# Interface mutations in a nanobody designed against a Fido domain-containing protein

The target was a bacterial Fido domain-containing protein.

Target sequence: MIRLAKGQVLQMHAELIAAAGGSSGIRDEALLDAALAAPFMSFGGMDLYPSLEQKAARLGYGLIKNHAMIDGNKRIGAHAMLVFLALNGIRLQYTQEELYTIILDVASGKSSQENLLTWIEAHKKT

Starting nanobody, numbered sequentially rather than by an antibody scheme: QVQLVESGGGLVQPGRSLRLSCAASGYSGIFLEMAWYRQAPGKQRELVASIFTFGITIYADSVKGRFTISRDNGKNTVYLQMNSLKPEDTAVYYCNVGLGEYWGQGTQVTVSS

All structures and changes in binding were predicted, not measured.

## CDR1 and CDR2 against the helices

Following L32G and F54L, the nanobody was predicted to bind far more weakly. Its CDR1 Leu32 had rested on target His79, and its CDR2 Phe54 on target Gln8, Gln11 and Met12. The mutant could not be placed reliably. Both mutations removed nonpolar surface, a plausible cause, but their effects could not be separated.

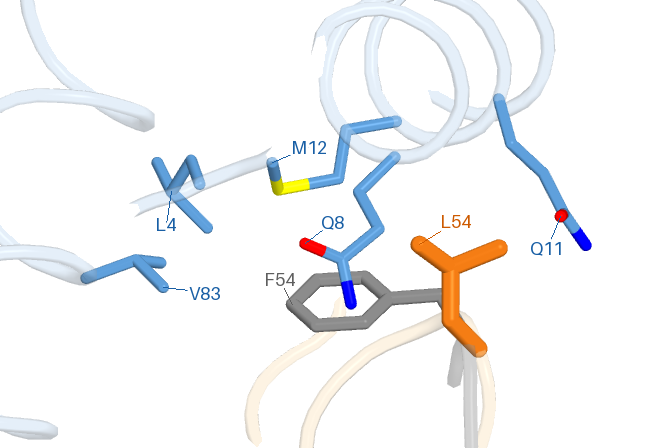
F54L is shown near target Gln8, Gln11 and Met12, with the old side chain gray, the new one orange and target residues blue. Dashes in these pictures mark polar contacts in a single prediction; the text goes by what most predictions agree on, which may be fewer bonds.

Versus the starting design, the I30T and L32I mutant was predicted to be the stronger binder, and it became the incumbent. In CDR1, Thr30 grazed target Glu15, whereas Ile30 had lacked a steady partner. Ile32 kept target His79 and added Met12 and Leu16, nonpolar neighbors suited to a branched hydrocarbon. These gains apparently outweighed the loss of Phe54's contact with target Gln11 and Glu101's hydrogen bond to target Gln96.

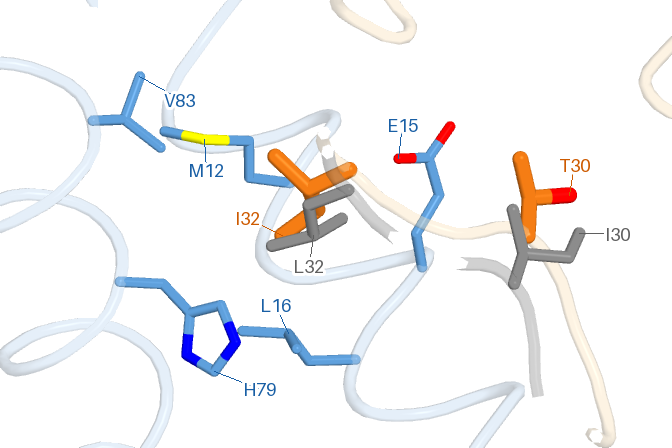
L32I and I30T are shown with target Met12, Glu15, Leu16 and His79.

Benchmarked against the incumbent, F52Y ranked lower for predicted binding. Either ring at this CDR2 position lay against target Val83 and Leu87, but the mutant lost the hydrogen bond from binder Ser50 to target Arg91. The added hydroxyl may have suited this nonpolar patch poorly and disturbed the neighboring bond.

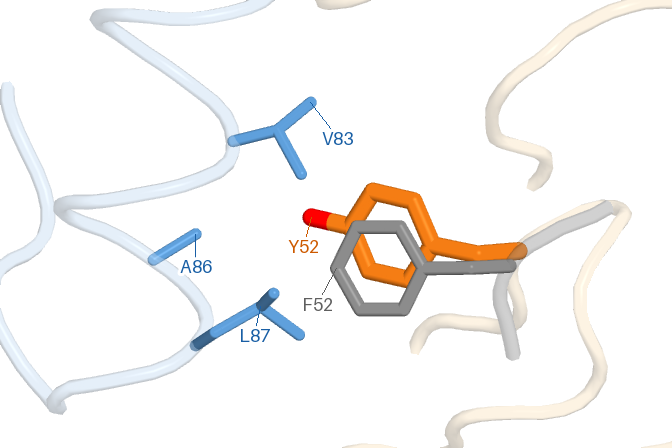
F52Y is shown beside target Val83, Ala86 and Leu87.

For Y27A, the predicted outcome was a loss of affinity. Tyr27 in CDR1 had covered target Ala19, while alanine made no lasting contact, presumably because a methyl group could not reach as far as the ring.

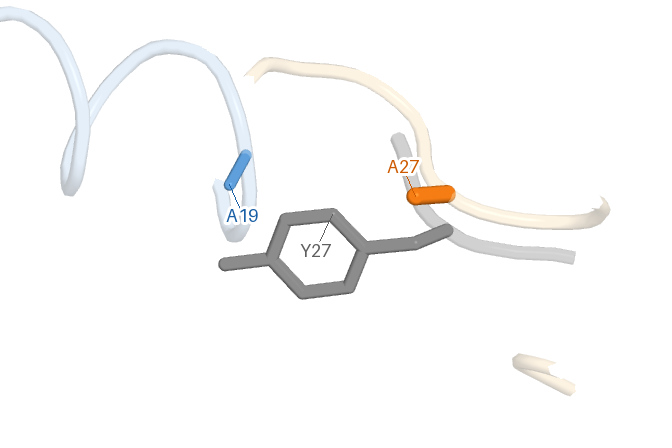
Y27A is shown near target Ala19.

With G29P and T30V in CDR1, modelled binding weakened. Pro29 pressed more fully on target Ala19 than glycine had, but Val30 lost threonine's light contact with target Glu15. A stiffer loop or the missing hydroxyl could have cost more than the added packing returned.

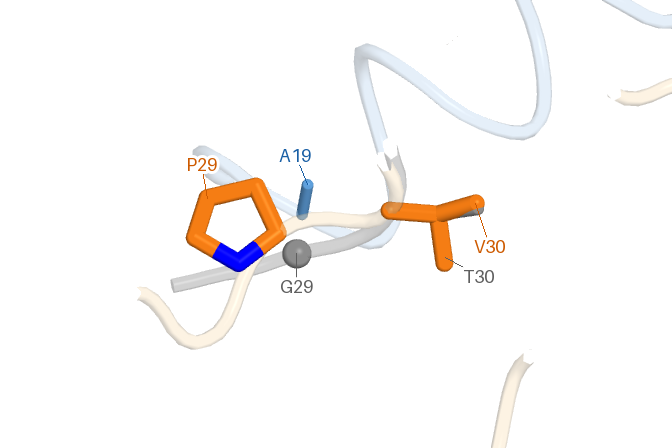
G29P and T30V are shown near target Ala19, with the old binder overlaid on the new pose.

## Around target Arg91 and the adjoining strand

The S50Y and E101S mutant was expected to be a far weaker binder than the incumbent. Ser50 in CDR2 had hydrogen-bonded to target Arg91, and Glu101 in CDR3 had leaned on target Gln96. No dependable pose emerged. Tyrosine may have been too large for the serine's site, although the CDR3 mutation could also have contributed.

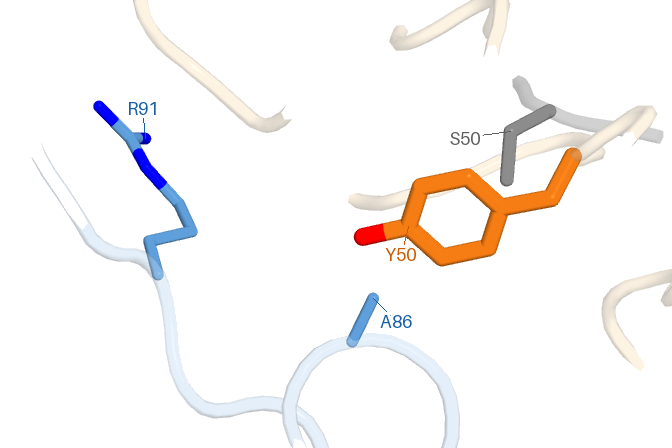
S50Y is shown with target Ala86 and Arg91.

G29A with F52P ranked far below the incumbent for computed binding. Binder Gly29 had only brushed target Ala19, whereas Phe52 had covered target Val83 and Leu87. Proline removed that ring and constrained the CDR2 backbone, a plausible explanation, but the mutant's placement was uncertain and neither mutation was tested alone.

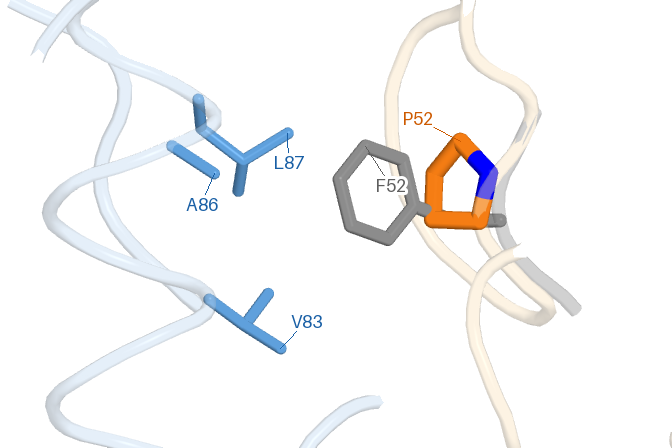
F52P is shown near target Val83, Ala86 and Leu87, with the mutant overlaid on the earlier pose.

For I56T with G100R, the prediction was a gain of affinity, and both were carried forward. Thr56 in CDR2 retained isoleucine's contact with target Leu87. In CDR3, where Gly100 had no steady partner, Arg100 hydrogen-bonded to target Gln93 and lay against Tyr94. Arginine's long stem and polar tip suited this strand, but the gain belonged to the pair.

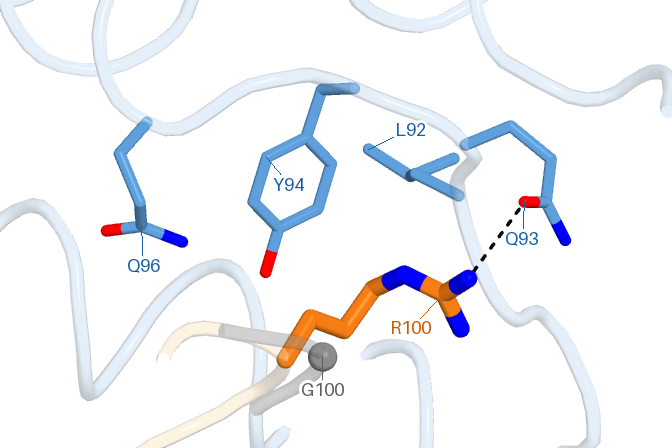
G100R is shown alongside target Leu92, Gln93, Tyr94 and Gln96.

Following S50M, the nanobody was predicted to bind far more weakly. Ser50 had hydrogen-bonded to target Arg91, and the mutant had no reliable pose. This lone mutation suggested that the site needed serine's small size, its hydroxyl or both.

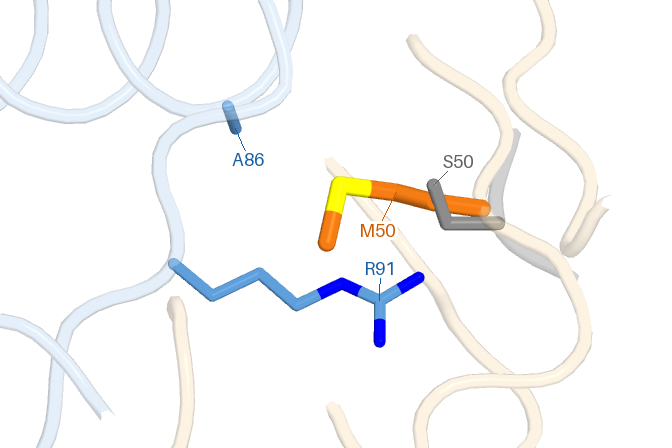
S50M is shown beside target Ala86 and Arg91.

Versus the incumbent, the E33W and R100M mutant was modelled as a much weaker binder. Glu33 in CDR1 had formed a salt bridge with target Arg91, and Arg100 had engaged target Gln93 and Tyr94. The new contacts could not be established, but tryptophan lacked the negative charge and methionine the hydrogen-bonding tip.

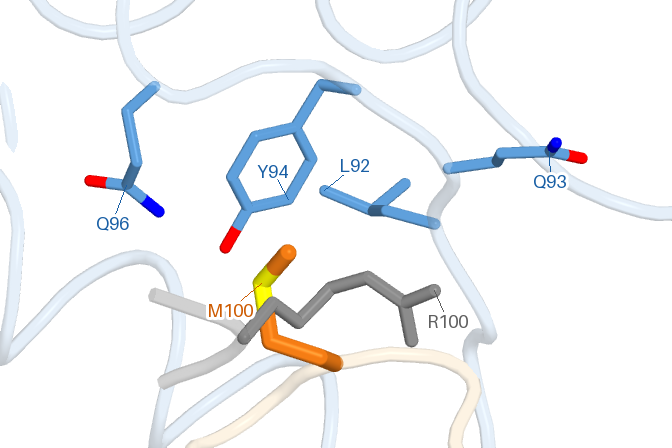
R100M is shown with target Leu92, Gln93, Tyr94 and Gln96.

## The loops around target Ala19 and His79

G29Q with I32Q ranked far lower than the incumbent for predicted binding. In CDR1, Gln29 made fuller contact with target Ala19, while Gln32 kept target Met12 and His79 but lost Leu16. The pose shifted, undoing binder Tyr27's packing on Ala19, Ser28's hydrogen bond to that residue's backbone, and framework Leu47's contact with target Arg91. A polar amide in the nonpolar patch, or crowding at position 29, may have displaced the loop.

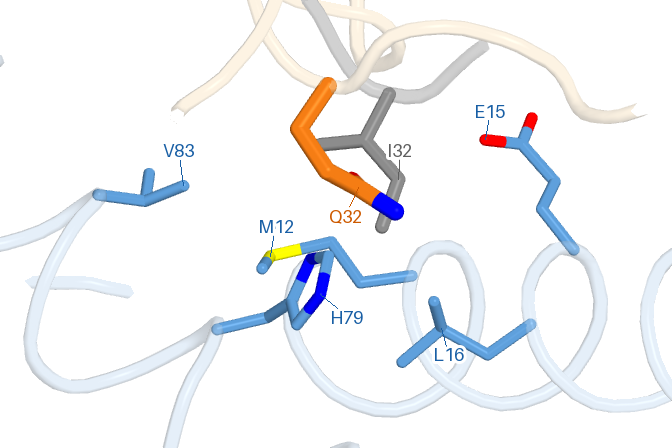
I32Q is shown among target Met12, Leu16 and His79.

For Y27G with S50A, a large loss of affinity was predicted. The mutations removed the ring that had covered target Ala19 and the hydroxyl that had bonded to target Arg91, leaving no trustworthy pose. Earlier single mutations at each position had been harmful, so both may have mattered.

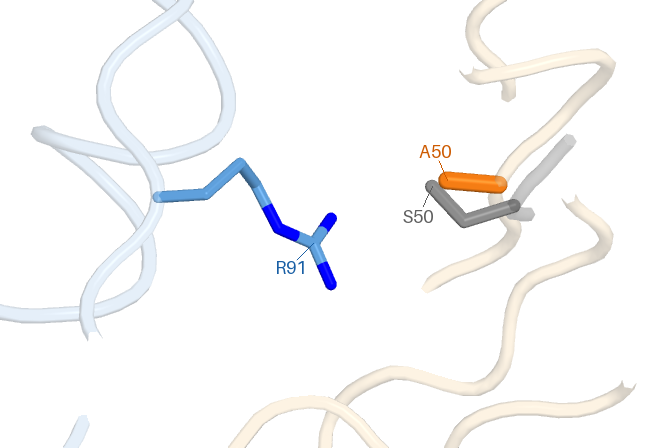
S50A is shown near target Arg91.

After T53H and L99I, computed binding was much weaker. In CDR2, His53 touched target Met12 and Glu15 instead of Gln11 and Glu15, and lost threonine's hydrogen bond to the glutamate. In CDR3, Ile99 kept target His79 but exchanged Val83 for Leu82, and its backbone hydrogen bond moved from target Tyr94 to Gln96. Binder Ser28, Arg100 and Glu101 also lost interactions as the pose shifted, suggesting that at least one new side chain fitted the original arrangement poorly.

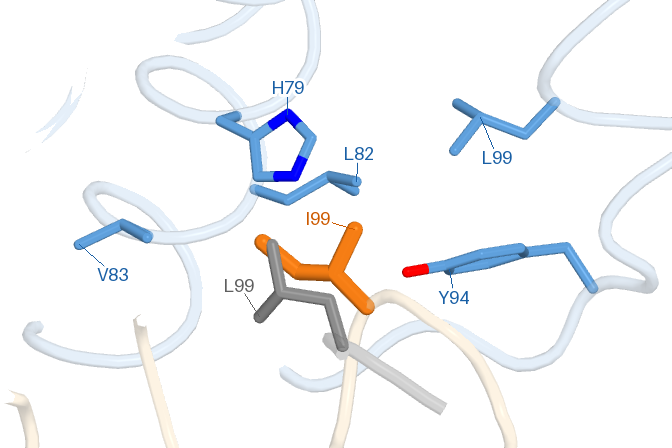
Binder mutation L99I is shown with target His79, Leu82, Val83 and Tyr94.

The Y27V and I32L mutant was expected to be far weaker than the incumbent. Val27 lost the contact with target Ala19, whereas Leu32 retained target Met12, Leu16 and His79. Binder Thr30 gained a hydrogen bond to target Glu15 and Phe54 reached target Leu87, but binder Leu99 left His79 and Arg100 lost its bond to target Gln93. The missing ring probably contributed, though it might not account for so large a drop.

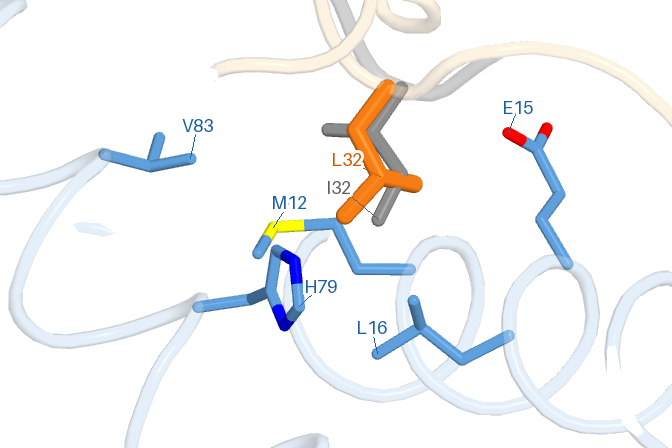
I32L is shown near target Met12, Leu16 and His79.

Benchmarked against the incumbent, G29D ranked lower for modelled binding. Aspartate, like glycine, only skimmed target Ala19, yet binder Tyr27 and Ser28 lost their hold on that residue, and Arg100 lost its bond to target Gln93. Glycine may have permitted a CDR1 shape that positioned its neighbors, consistent with the decline of every mutant that replaced it.

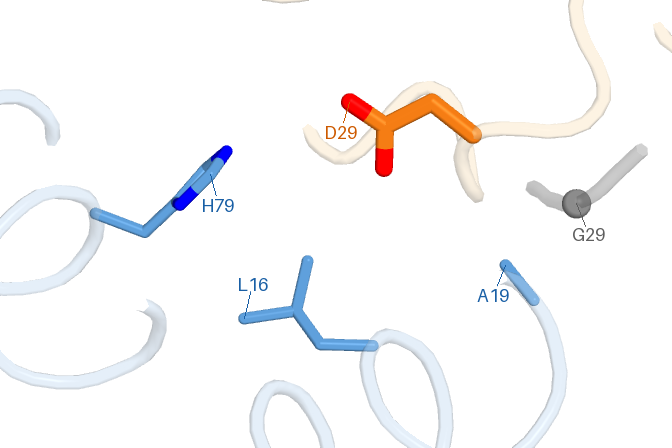
G29D is shown with target Leu16, Ala19 and His79, with the old binder overlaid on the new pose.

For I32L with R100G, the predicted outcome was little change in affinity, and the incumbent stayed. Leu32 kept isoleucine's partners and added target Glu15, while Gly100 gave up target Gln93 and Tyr94. Binder Phe52 gained target Ala86 and Phe54 gained target Leu87, though binder Leu99 left target His79. Either the new packing compensated, or Ile32 and Arg100 mattered less than their contacts implied.

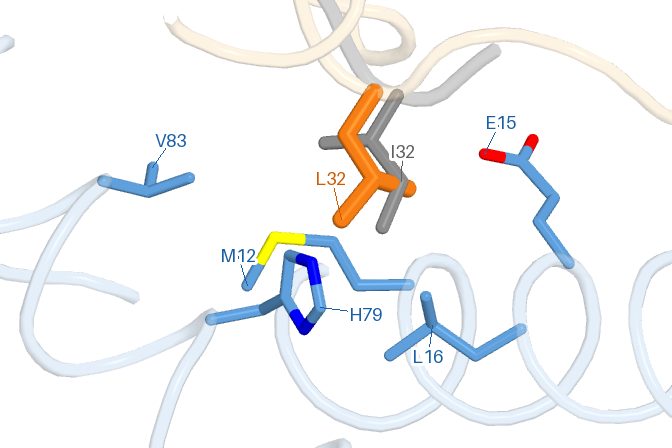
I32L is shown amid target Met12, Glu15, Leu16 and His79.

## The flanks of the interface

Following I58L and E101R, the nanobody was predicted to bind far more weakly. In CDR2, Ile58's faint contacts with target Ala86, Leu87 and Arg91 became firmer packing on Leu87 alone. Arg101 stayed against target Gln96, while Arg100's hydrogen bond moved from target Gln93 to the backbone of Leu92. Adjacent positive charges may have unsettled CDR3, but the contacts did not explain the size of the loss.

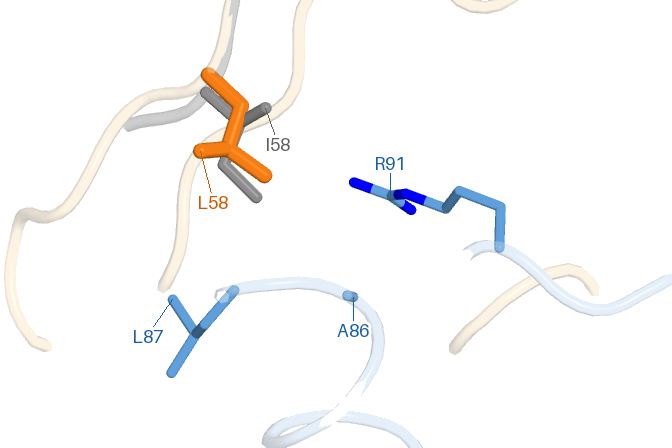
I58L is shown beside target Ala86, Leu87 and Arg91.

Versus the incumbent, Y27R was modelled as the weaker binder. Arg27 scarcely reached target Ala19, and a new hydrogen bond from binder Thr30 to target Glu15 did not compensate. A flexible, charged chain seemed a poor substitute for a flat ring.

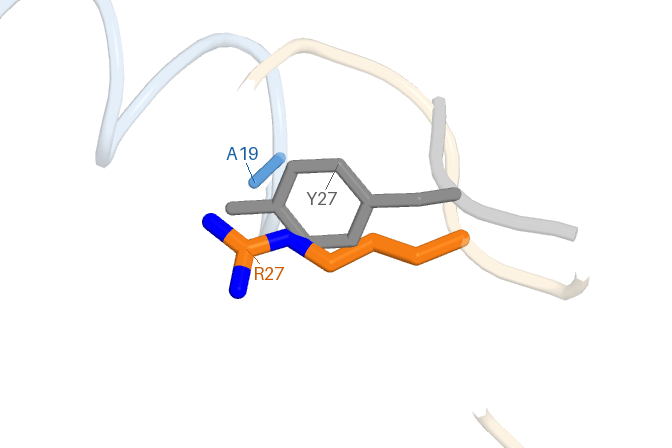
Y27R is shown next to target Ala19.

T53S ranked higher than the incumbent for predicted binding and was kept. Ser53 in CDR2 preserved the hydrogen bond to target Glu15 while shedding threonine's packing on target Gln11 and Glu15. The contacts alone did not explain the gain, though removing the methyl group may have let the hydroxyl settle more comfortably.

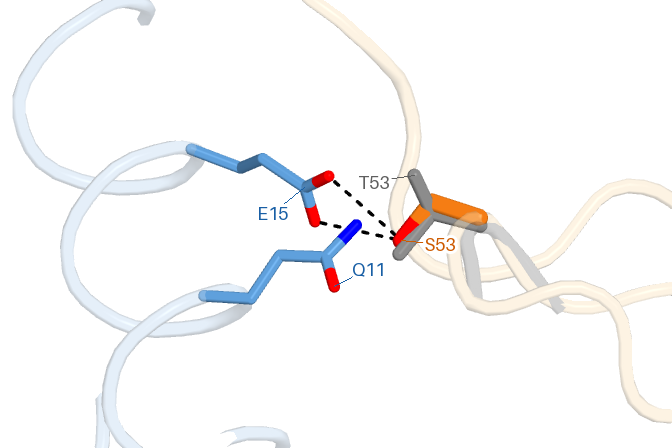
T53S is shown with target Gln11 and Glu15.

## The interface as a whole

The best design carried I30T, L32I, T53S, I56T and G100R. It ranked far above the start for predicted binding, with a confidently modelled interface.

Final sequence: QVQLVESGGGLVQPGRSLRLSCAASGYSGTFIEMAWYRQAPGKQRELVASIFSFGTTIYADSVKGRFTISRDNGKNTVYLQMNSLKPEDTAVYYCNVGLREYWGQGTQVTVSS

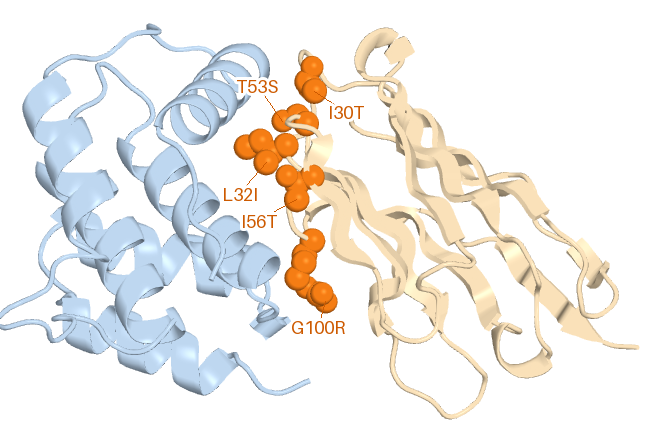
The final complex is shown with the target pale blue, the binder pale orange and side chains that differ from the start as orange spheres.

The predictions favored a binder that surrounded target Arg91 with an acidic Glu33, hydrogen bonds from Tyr37 and a small Ser50, and packing from Leu47. On the helices they favored largely nonpolar surfaces: Tyr27 on target Ala19, isoleucine or possibly leucine at position 32 on target Met12, Leu16 and His79, Phe52 on target Val83 and Leu87, and Phe54 on target Gln8 and Met12. Binder Thr56 and Ile58 added contact with Leu87, while the small, polar Thr30 and Ser53 met target Glu15. In CDR3, Leu99 linked helix packing to a backbone bond with target Tyr94, and Arg100 and Glu101 met target Gln93 and Gln96, although the arginine was not clearly required.

The predictions disfavored bulk at binder position 50, removal of the ring at 27, a hydroxyl on the ring at 52 and replacement of Gly29. Less certainly, because the evidence came from paired mutations, they disfavored glycine or glutamine at 32, loss of the acid at 33 or 101, and histidine at 53.